Mutations in a minibinder against a clostridial DUF2284 protein

The target is a DUF2284 domain-containing protein from Clostridia.

Target sequence: MFMTEQEMIDLALSEGVSAAVMVDTRDIVFDPMFRPFCAENLCGQYGVNYCCPPDCGTPEEMKQRILAHKRGLVLQTIWEIPDISDNAAIKPAKKGHNAIQLRLQKKFHEAGVPGFLVGASGCSLCVPCHLKSGEPCPHPEERYSCMSAYCIFVRKLAEHCGIDYDCGEGLLAFFGMYVFD

Starting binder sequence: GISNFTDEQLRDLFLKALEILRELRRLEANGKPDQKVGPEVDDDGKITIVDDPNSTVPTALSIVIKILRDIRQF

Predicted complex (target, then binder):
Amino acid sequence: MFMTEQEMIDLALSEGVSAAVMVDTRDIVFDPMFRPFCAENLCGQYGVNYCCPPDCGTPEEMKQRILAHKRGLVLQTIWEIPDISDNAAIKPAKKGHNAIQLRLQKKFHEAGVPGFLVGASGCSLCVPCHLKSGEPCPHPEERYSCMSAYCIFVRKLAEHCGIDYDCGEGLLAFFGMYVFD
Amino acid sequence: GISNFTDEQLRDLFLKALEILRELRRLEANGKPDQKVGPEVDDDGKITIVDDPNSTVPTALSIVIKILRDIRQF
Repeated sequence: MFMTEQEMIDLALSEGVSAAVMVDTRDIVFDPMFRPFCAENLCGQYGVNYCCPPDCGTPEEMKQRILAHKRGLVLQTIWEIPDISDNAAIKPAKKGHNAIQLRLQKKFHEAGVPGFLVGASGCSLCVPCHLKSGEPCPHPEERYSCMSAYCIFVRKLAEHCGIDYDCGEGLLAFFGMYVFD
Repeated sequence: GISNFTDEQLRDLFLKALEILRELRRLEANGKPDQKVGPEVDDDGKITIVDDPNSTVPTALSIVIKILRDIRQF
């Protein structure tokens, strides 16, 4: 089965994303300045997840994985989160966002559109990640990294897509992408 | 707001905010969470830690984390 880009957009919207926009991967802005932020380990995954720094790769290696493909379906979800420094409020919303992306990836694969997701947070297929115990990842084809691990400048990507980055008081947007050809 | 800053201003703000995050975390780790400090961002996007009678280290950390997350993504 073959799926057009418009059908991919329509499917994403049907899953409850607030925006779905196709981009050329060459228009994505990358900045390695986001790697020091990952090293502050606010999410707790630095150095213990195959899909997070440092094990996921350097900023340049991650950039080249995106640029090896031509297209990205940029996705936005919006959540009621009054305090974006409150990890207890953010965690369930990120889980909800990534669940949408995992369902979409499965459907795109089943429809003959190979590619990979870039999540709002790093891989959670195994909890904890097998890196923590020094064992190989059992899901090398399904695991995923977040937008930060790829050093994607999401504010600039949203601007390029015409997607509102700031969604107003008490709201927080999460972004992800499906990378394909 | 932050939306009025150039790309270079946002980059400089992000990198300096990271330095301040580390300083605030050090103050917290050294048992000084009651110190009256807060971040201040000027019209050019330059961030500093200033004396602030209405803010302590945990409040300042919250504000700096919000700035970093707003520039980076969700």

All structures and changes in binding described here are computational predictions, and none has been confirmed by measurement.

What does D51P, in the binder's second strand, do to the starting design?

Prediction: The mutation is predicted to be neutral. Neither aspartate nor proline makes a lasting contact with the target here. The starting design remains the running best.

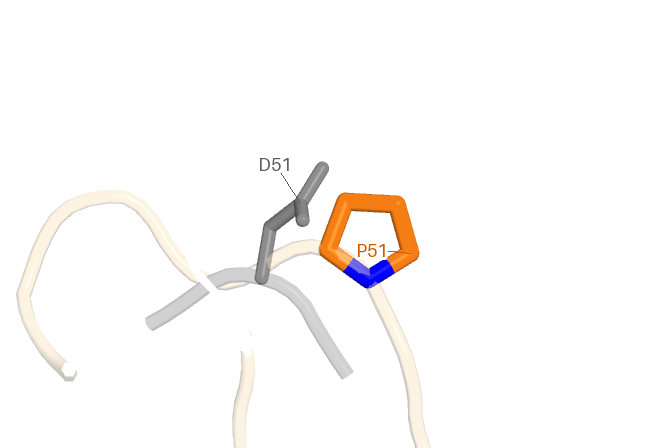
D51P, with the old side chain gray and the new one orange; target residues, blue in the close-ups, are too distant to appear here. In every panel, a dashed line is a polar contact in that particular model; some don't hold up in repeat predictions, and the text doesn't count them.

How does I71A/F74Y, at the end of the binder's helix 2 and in its tail, fare?

Prediction: Predicted affinity falls, and the mutant is dropped. A71 loses isoleucine's glancing contacts with target F153, R155 and Y165. Y74 keeps target F174 and adds L172, but loses the packing against K94 and a backbone hydrogen bond with F175. Either mutation could be responsible.

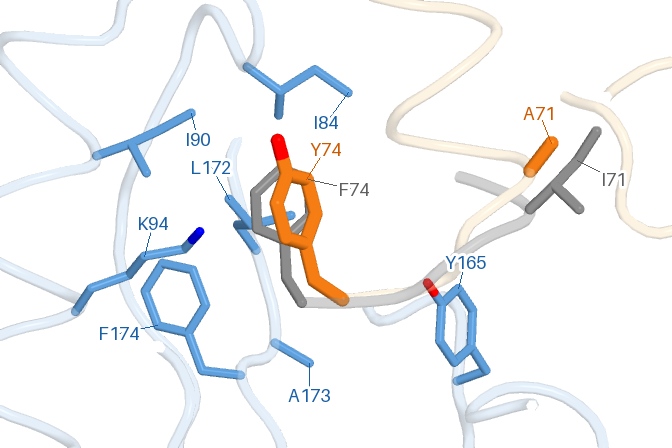
I71A/F74Y, with target residues including K94, Y165, L172 and F174.

What follows from R25K/D70T, one mutation in each binder helix?

Prediction: Predicted binding is essentially unchanged, so the running best stays. K25 preserves arginine's salt bridge and hydrogen bond to target E40. T70 removes a negative charge near target D166 but also gives up the bonds to R155, effects that may cancel.

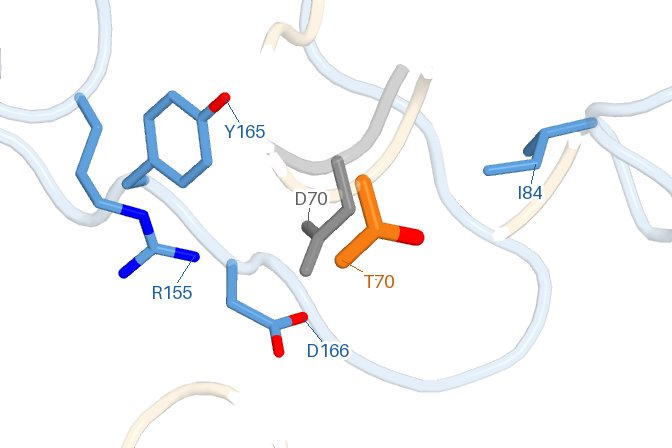
D70T beside target I84, R155, Y165 and D166.

What is the effect of P33A/D70K, in a binder loop and helix 2?

Prediction: Predicted affinity rises sharply, and this mutant becomes the running best. Binder position 33 has no lasting target contact before or after. K70 loses the salt bridge to target R155, keeps its backbone hydrogen bond to that residue, and ends the like-charge pairing with D166. Nearby, binder R69 and R72 gain hydrogen bonds. Since the T70 mutant brought no gain, a positive charge may matter, although K70 forms no salt bridge and neither mutation is tested alone.

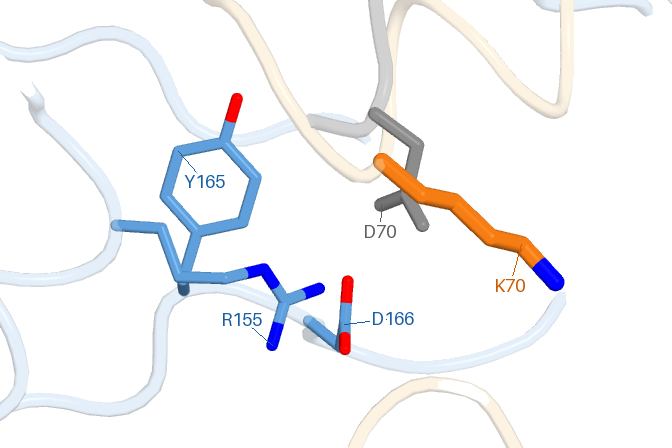
D70K beside target R155, Y165 and D166.

How does the binder respond to F14H/K70L, in helices 1 and 2?

Prediction: The pair is strongly disfavored by the calculation and is discarded. Binder F14 lies against target M33, F34 and F37, whereas the smaller, more polar histidine loses F37. L70 keeps the backbone bond to target R155 and adds contact with I84, but carries no charge. Poorer cover of the hydrophobic patch and loss of the lysine are both plausible causes.

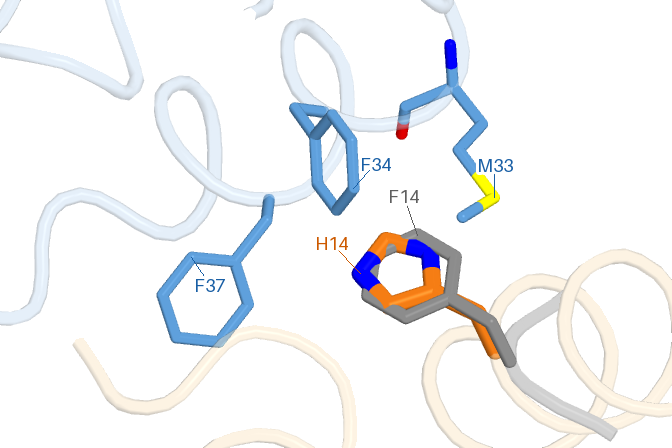
F14H with target M33, F34 and F37.

What happens with R72A, in the binder's tail?

Prediction: The modelled interaction is about as strong as before, and R72 stays. Alanine still touches target F34 and F37. The hydrogen bond to the F34 backbone disappears, while the alanine backbone bonds to target Y165, suggesting that the long arginine is dispensable.

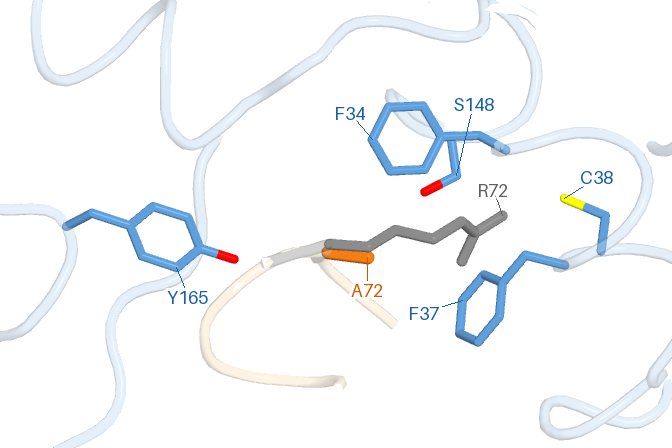
R72A among target F34, F37, C38, S148 and Y165.

What does K70Y/Q73L do, in the binder's helix 2 and tail?

Prediction: Predicted binding is greatly reduced, and neither mutation is kept. Y70 trades the backbone bond to target R155 for contacts with Y165 and D166. Binder Q73 rests against target V154, F174 and F175 and hydrogen-bonds to the F175 backbone. Leucine, which has no polar side-chain group, loses these contacts and lies against target I84. The cost may come from either site.

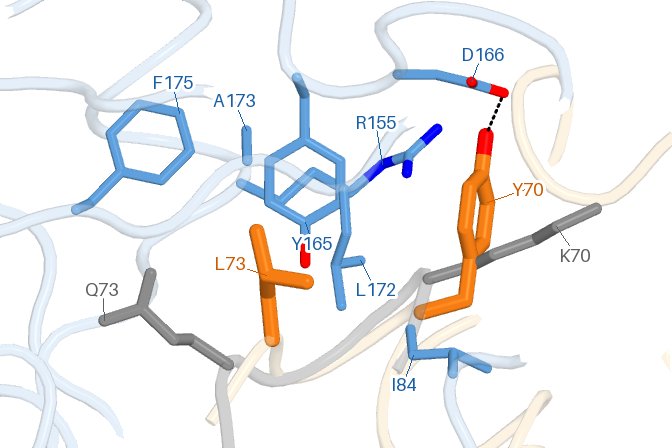
K70Y/Q73L, with target residues including I84, R155, D166 and F175.

Does I71L, in the binder's helix 2, make a difference?

Prediction: It is predicted to be strongly deleterious, so I71 stays. Leucine gains a backbone hydrogen bond to target Y165 but loses the packing against F153, and binder R69 and K70 each lose a backbone bond to the target. Both side chains are equally large, which suggests that isoleucine's branching helps seat this end of the helix.

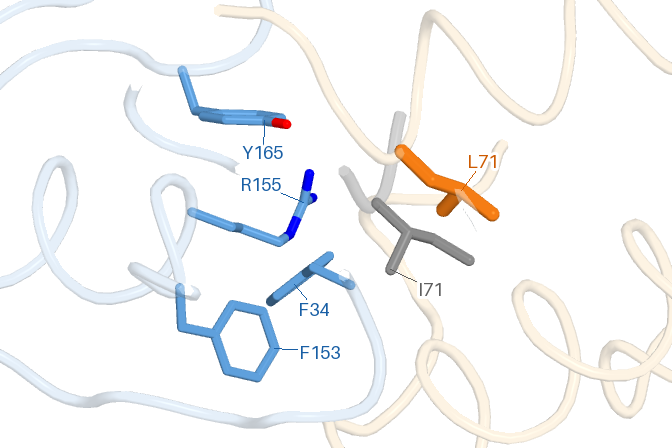
I71L near target F34, F153, R155 and Y165.

How does R11M/L18H, in the binder's helix 1, compare with the running best?

Prediction: The modelled interaction gets weaker, and the mutant is set aside. M11 gives up the salt bridge to target D31 while adding contacts with F34 and F153. H18 hydrogen-bonds to target E40 but leaves P36, and binder R25 loses its salt bridge to E40. The new contacts apparently do not repay these losses.

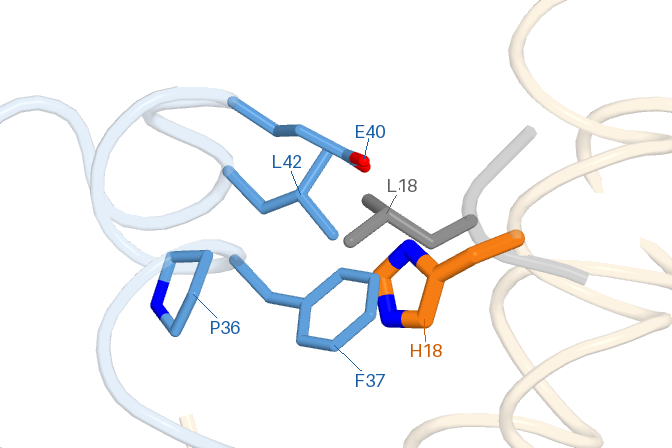
L18H with target P36, F37, E40 and L42.

What about R11H/R22Y, on the same helix?

Prediction: Predicted affinity falls steeply, and both arginines stay. H11 holds target D31 by a hydrogen bond in place of a salt bridge. Y22 still lies against target E40 but cannot pair with its charge. Removing positive charge opposite these acidic residues is a likely cause, though each mutation's share is unknown.

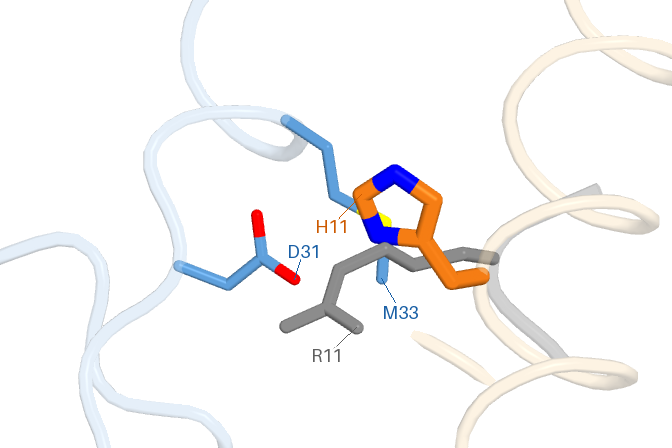
R11H beside target D31 and M33.

What does the binder mutation R22S do alone?

Prediction: The calculation strongly disfavors it, and it is not kept. Serine hydrogen-bonds to target E40 but provides neither arginine's packing nor its salt bridge. Together with the Y22 mutant, this points to a need for the charge pair.

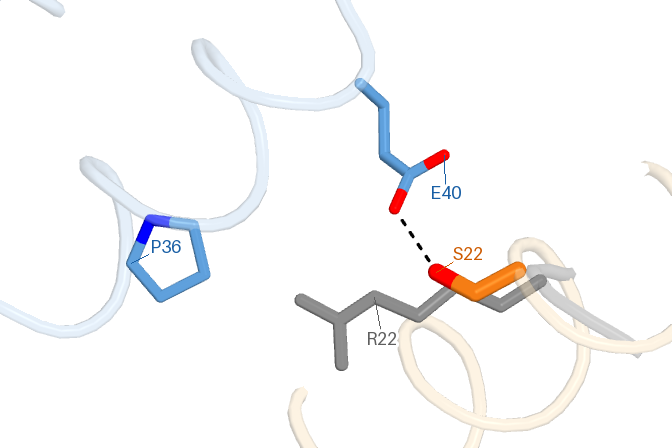
R22S beside target P36 and E40.

How does I65K/R69K, in the binder's helix 2, fare?

Prediction: The modelled interaction gets much weaker, and the running best stands. K65 shifts its contact from target S85 to L42. K69 still touches target I84, but loses I90 and the hydrogen bonds to N87, Y165 and the I84 backbone. Lysine's charge may be no substitute for arginine's broad hydrogen-bonding group, although I65K could contribute too.

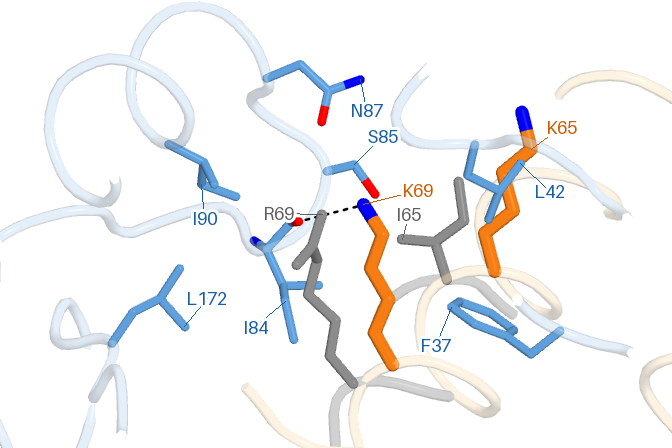
I65K/R69K, with target residues including L42, I84, S85, N87 and I90.

What is the effect of L21I, in the binder's helix 1?

Prediction: Predicted binding is reduced, so L21 remains. Leucine only grazes target F37 and E40, and isoleucine only grazes L42. Elsewhere, contacts are both gained and lost, leaving no clear explanation.

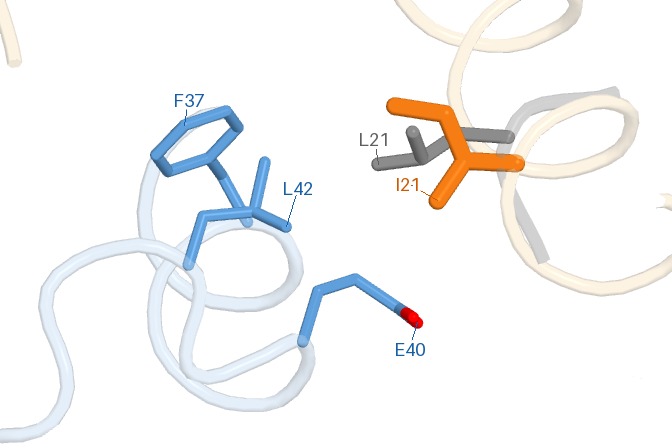
L21I near target F37, E40 and L42.

What follows from R11E/L18F, also in helix 1?

Prediction: The pair is predicted to be neutral and is not carried forward. E11 places a negative charge near target D31 but finds a salt bridge with K156, which may compensate. F18 covers target P36, F37 and E40, just as leucine does.

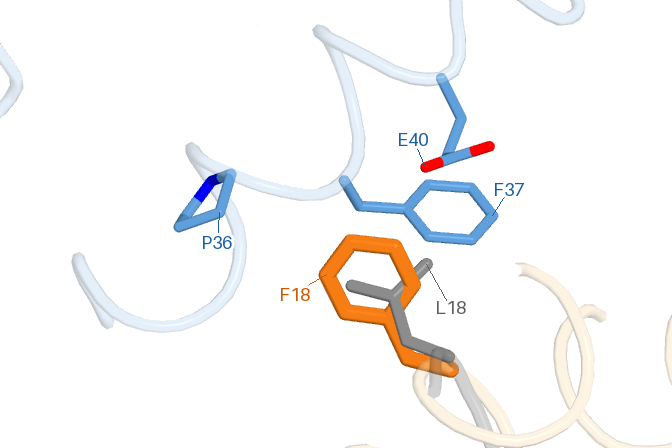
L18F with target P36, F37 and E40.

How does the binder respond to R69L, in helix 2?

Prediction: Predicted affinity falls by a wide margin, and the mutation is rejected. Leucine merely brushes target F37, the arginine's contacts with target I84, N87, I90 and Y165 vanish, and the binder shifts position. This single mutation suggests that R69 anchors helix 2, consistent with the K69 mutant.

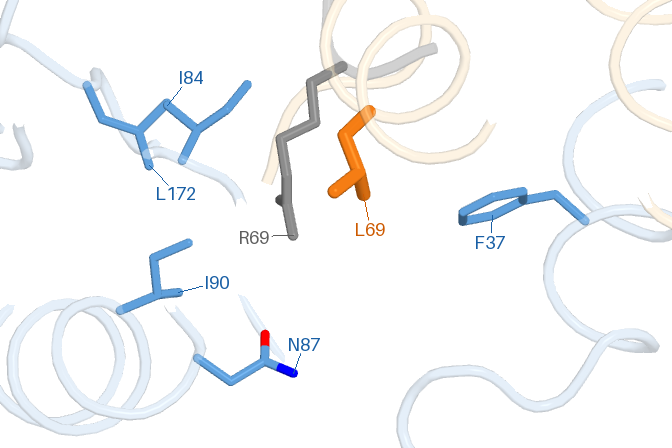
R69L among target F37, I84, N87, I90 and L172.

Does L18M, in the binder's helix 1, change anything?

Prediction: Predicted binding is about the same, and L18 stays. Methionine keeps target P36 and F37 while losing E40. As with phenylalanine, a nonpolar side chain covering P36 and F37 seems sufficient.

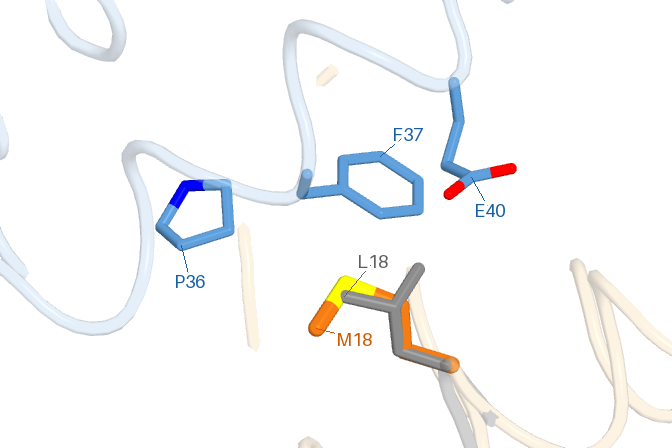
L18M with target P36, F37 and E40.

What happens with R72N, in the binder's tail?

Prediction: The mutation is predicted to be beneficial and joins the running best. N72 keeps contact with target F34, though not the hydrogen bond to it, and exchanges F37 for F153. It hydrogen-bonds to the backbones of target I152 and V154, and through its own backbone to Y165. Alanine also made the Y165 bond without a gain, so the fit of the short amide side chain is the likelier cause.

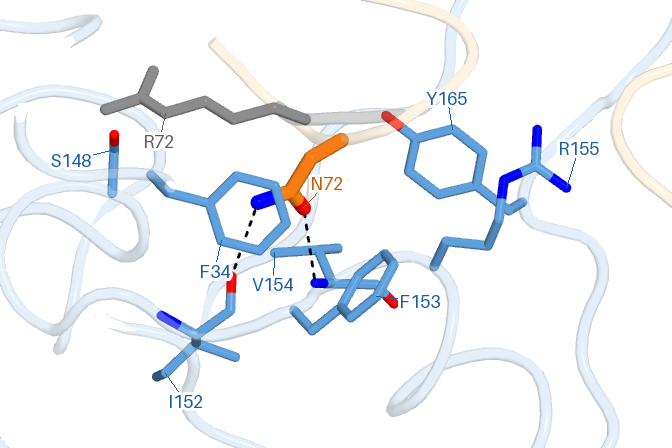
R72N, with target residues including F34, I152, F153, V154 and Y165.

What does I47M/T59S do, in the binder's second strand and helix 2?

Prediction: The calculation is indifferent to the pair, which is not kept. Neither position holds a lasting contact with the target before or after mutation.

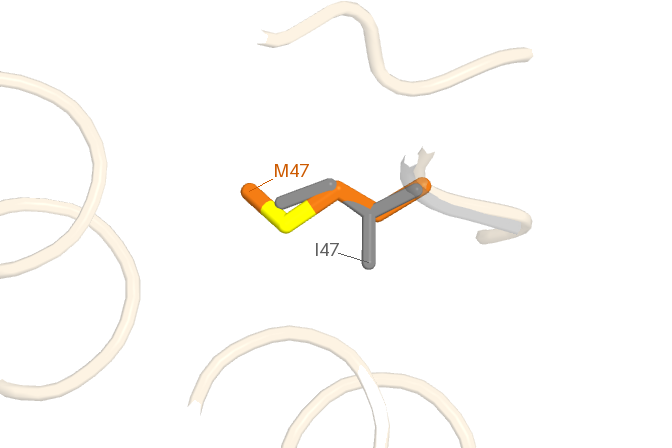
I47M, with no target residue near enough to be drawn.

The best design overall is P33A/D70K/R72N. Its predicted binding is much stronger than that of the starting design, and its interface is modelled with confidence.

Final binder sequence: GISNFTDEQLRDLFLKALEILRELRRLEANGKADQKVGPEVDDDGKITIVDDPNSTVPTALSIVIKILRKINQF

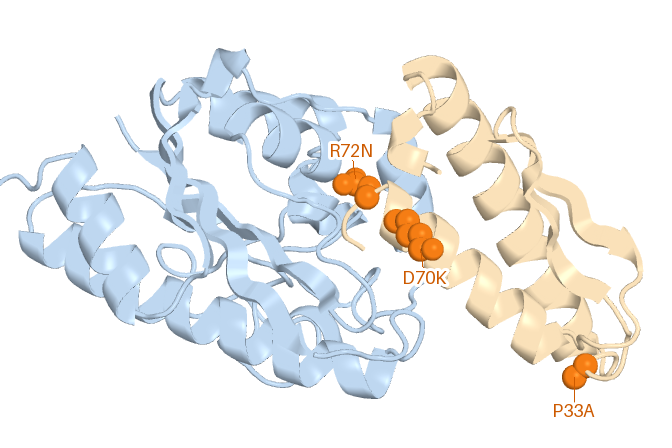
The final complex, with the target pale blue, the binder pale orange and the side chains that differ from the start as orange spheres.

On binder helix 1, the predictions favor a nonpolar center flanked by charges. F14 covers target M33, F34 and F37, while position 18 covers P36 and F37 and accepts leucine, methionine or, alongside R11E, phenylalanine. Binder R22 and R25 pair with target E40, with the clearest support for R22. Binder position 11 appears to suit a residue that can form a salt bridge, with either target D31 or K156.

On helix 2 and the tail, the predictions favor R69 reaching target I84, N87 and I90, isoleucine at 71, and asparagine at 72 bonding to the target backbone. They also favor lysine at 70 near target D166, and keeping binder Q73 and F74, though that evidence comes from paired mutations. They disfavor removing the arginines at 22 and 69, and even the conservative swaps L21I and I71L. The mutants confined to positions away from the interface bring no predicted gain.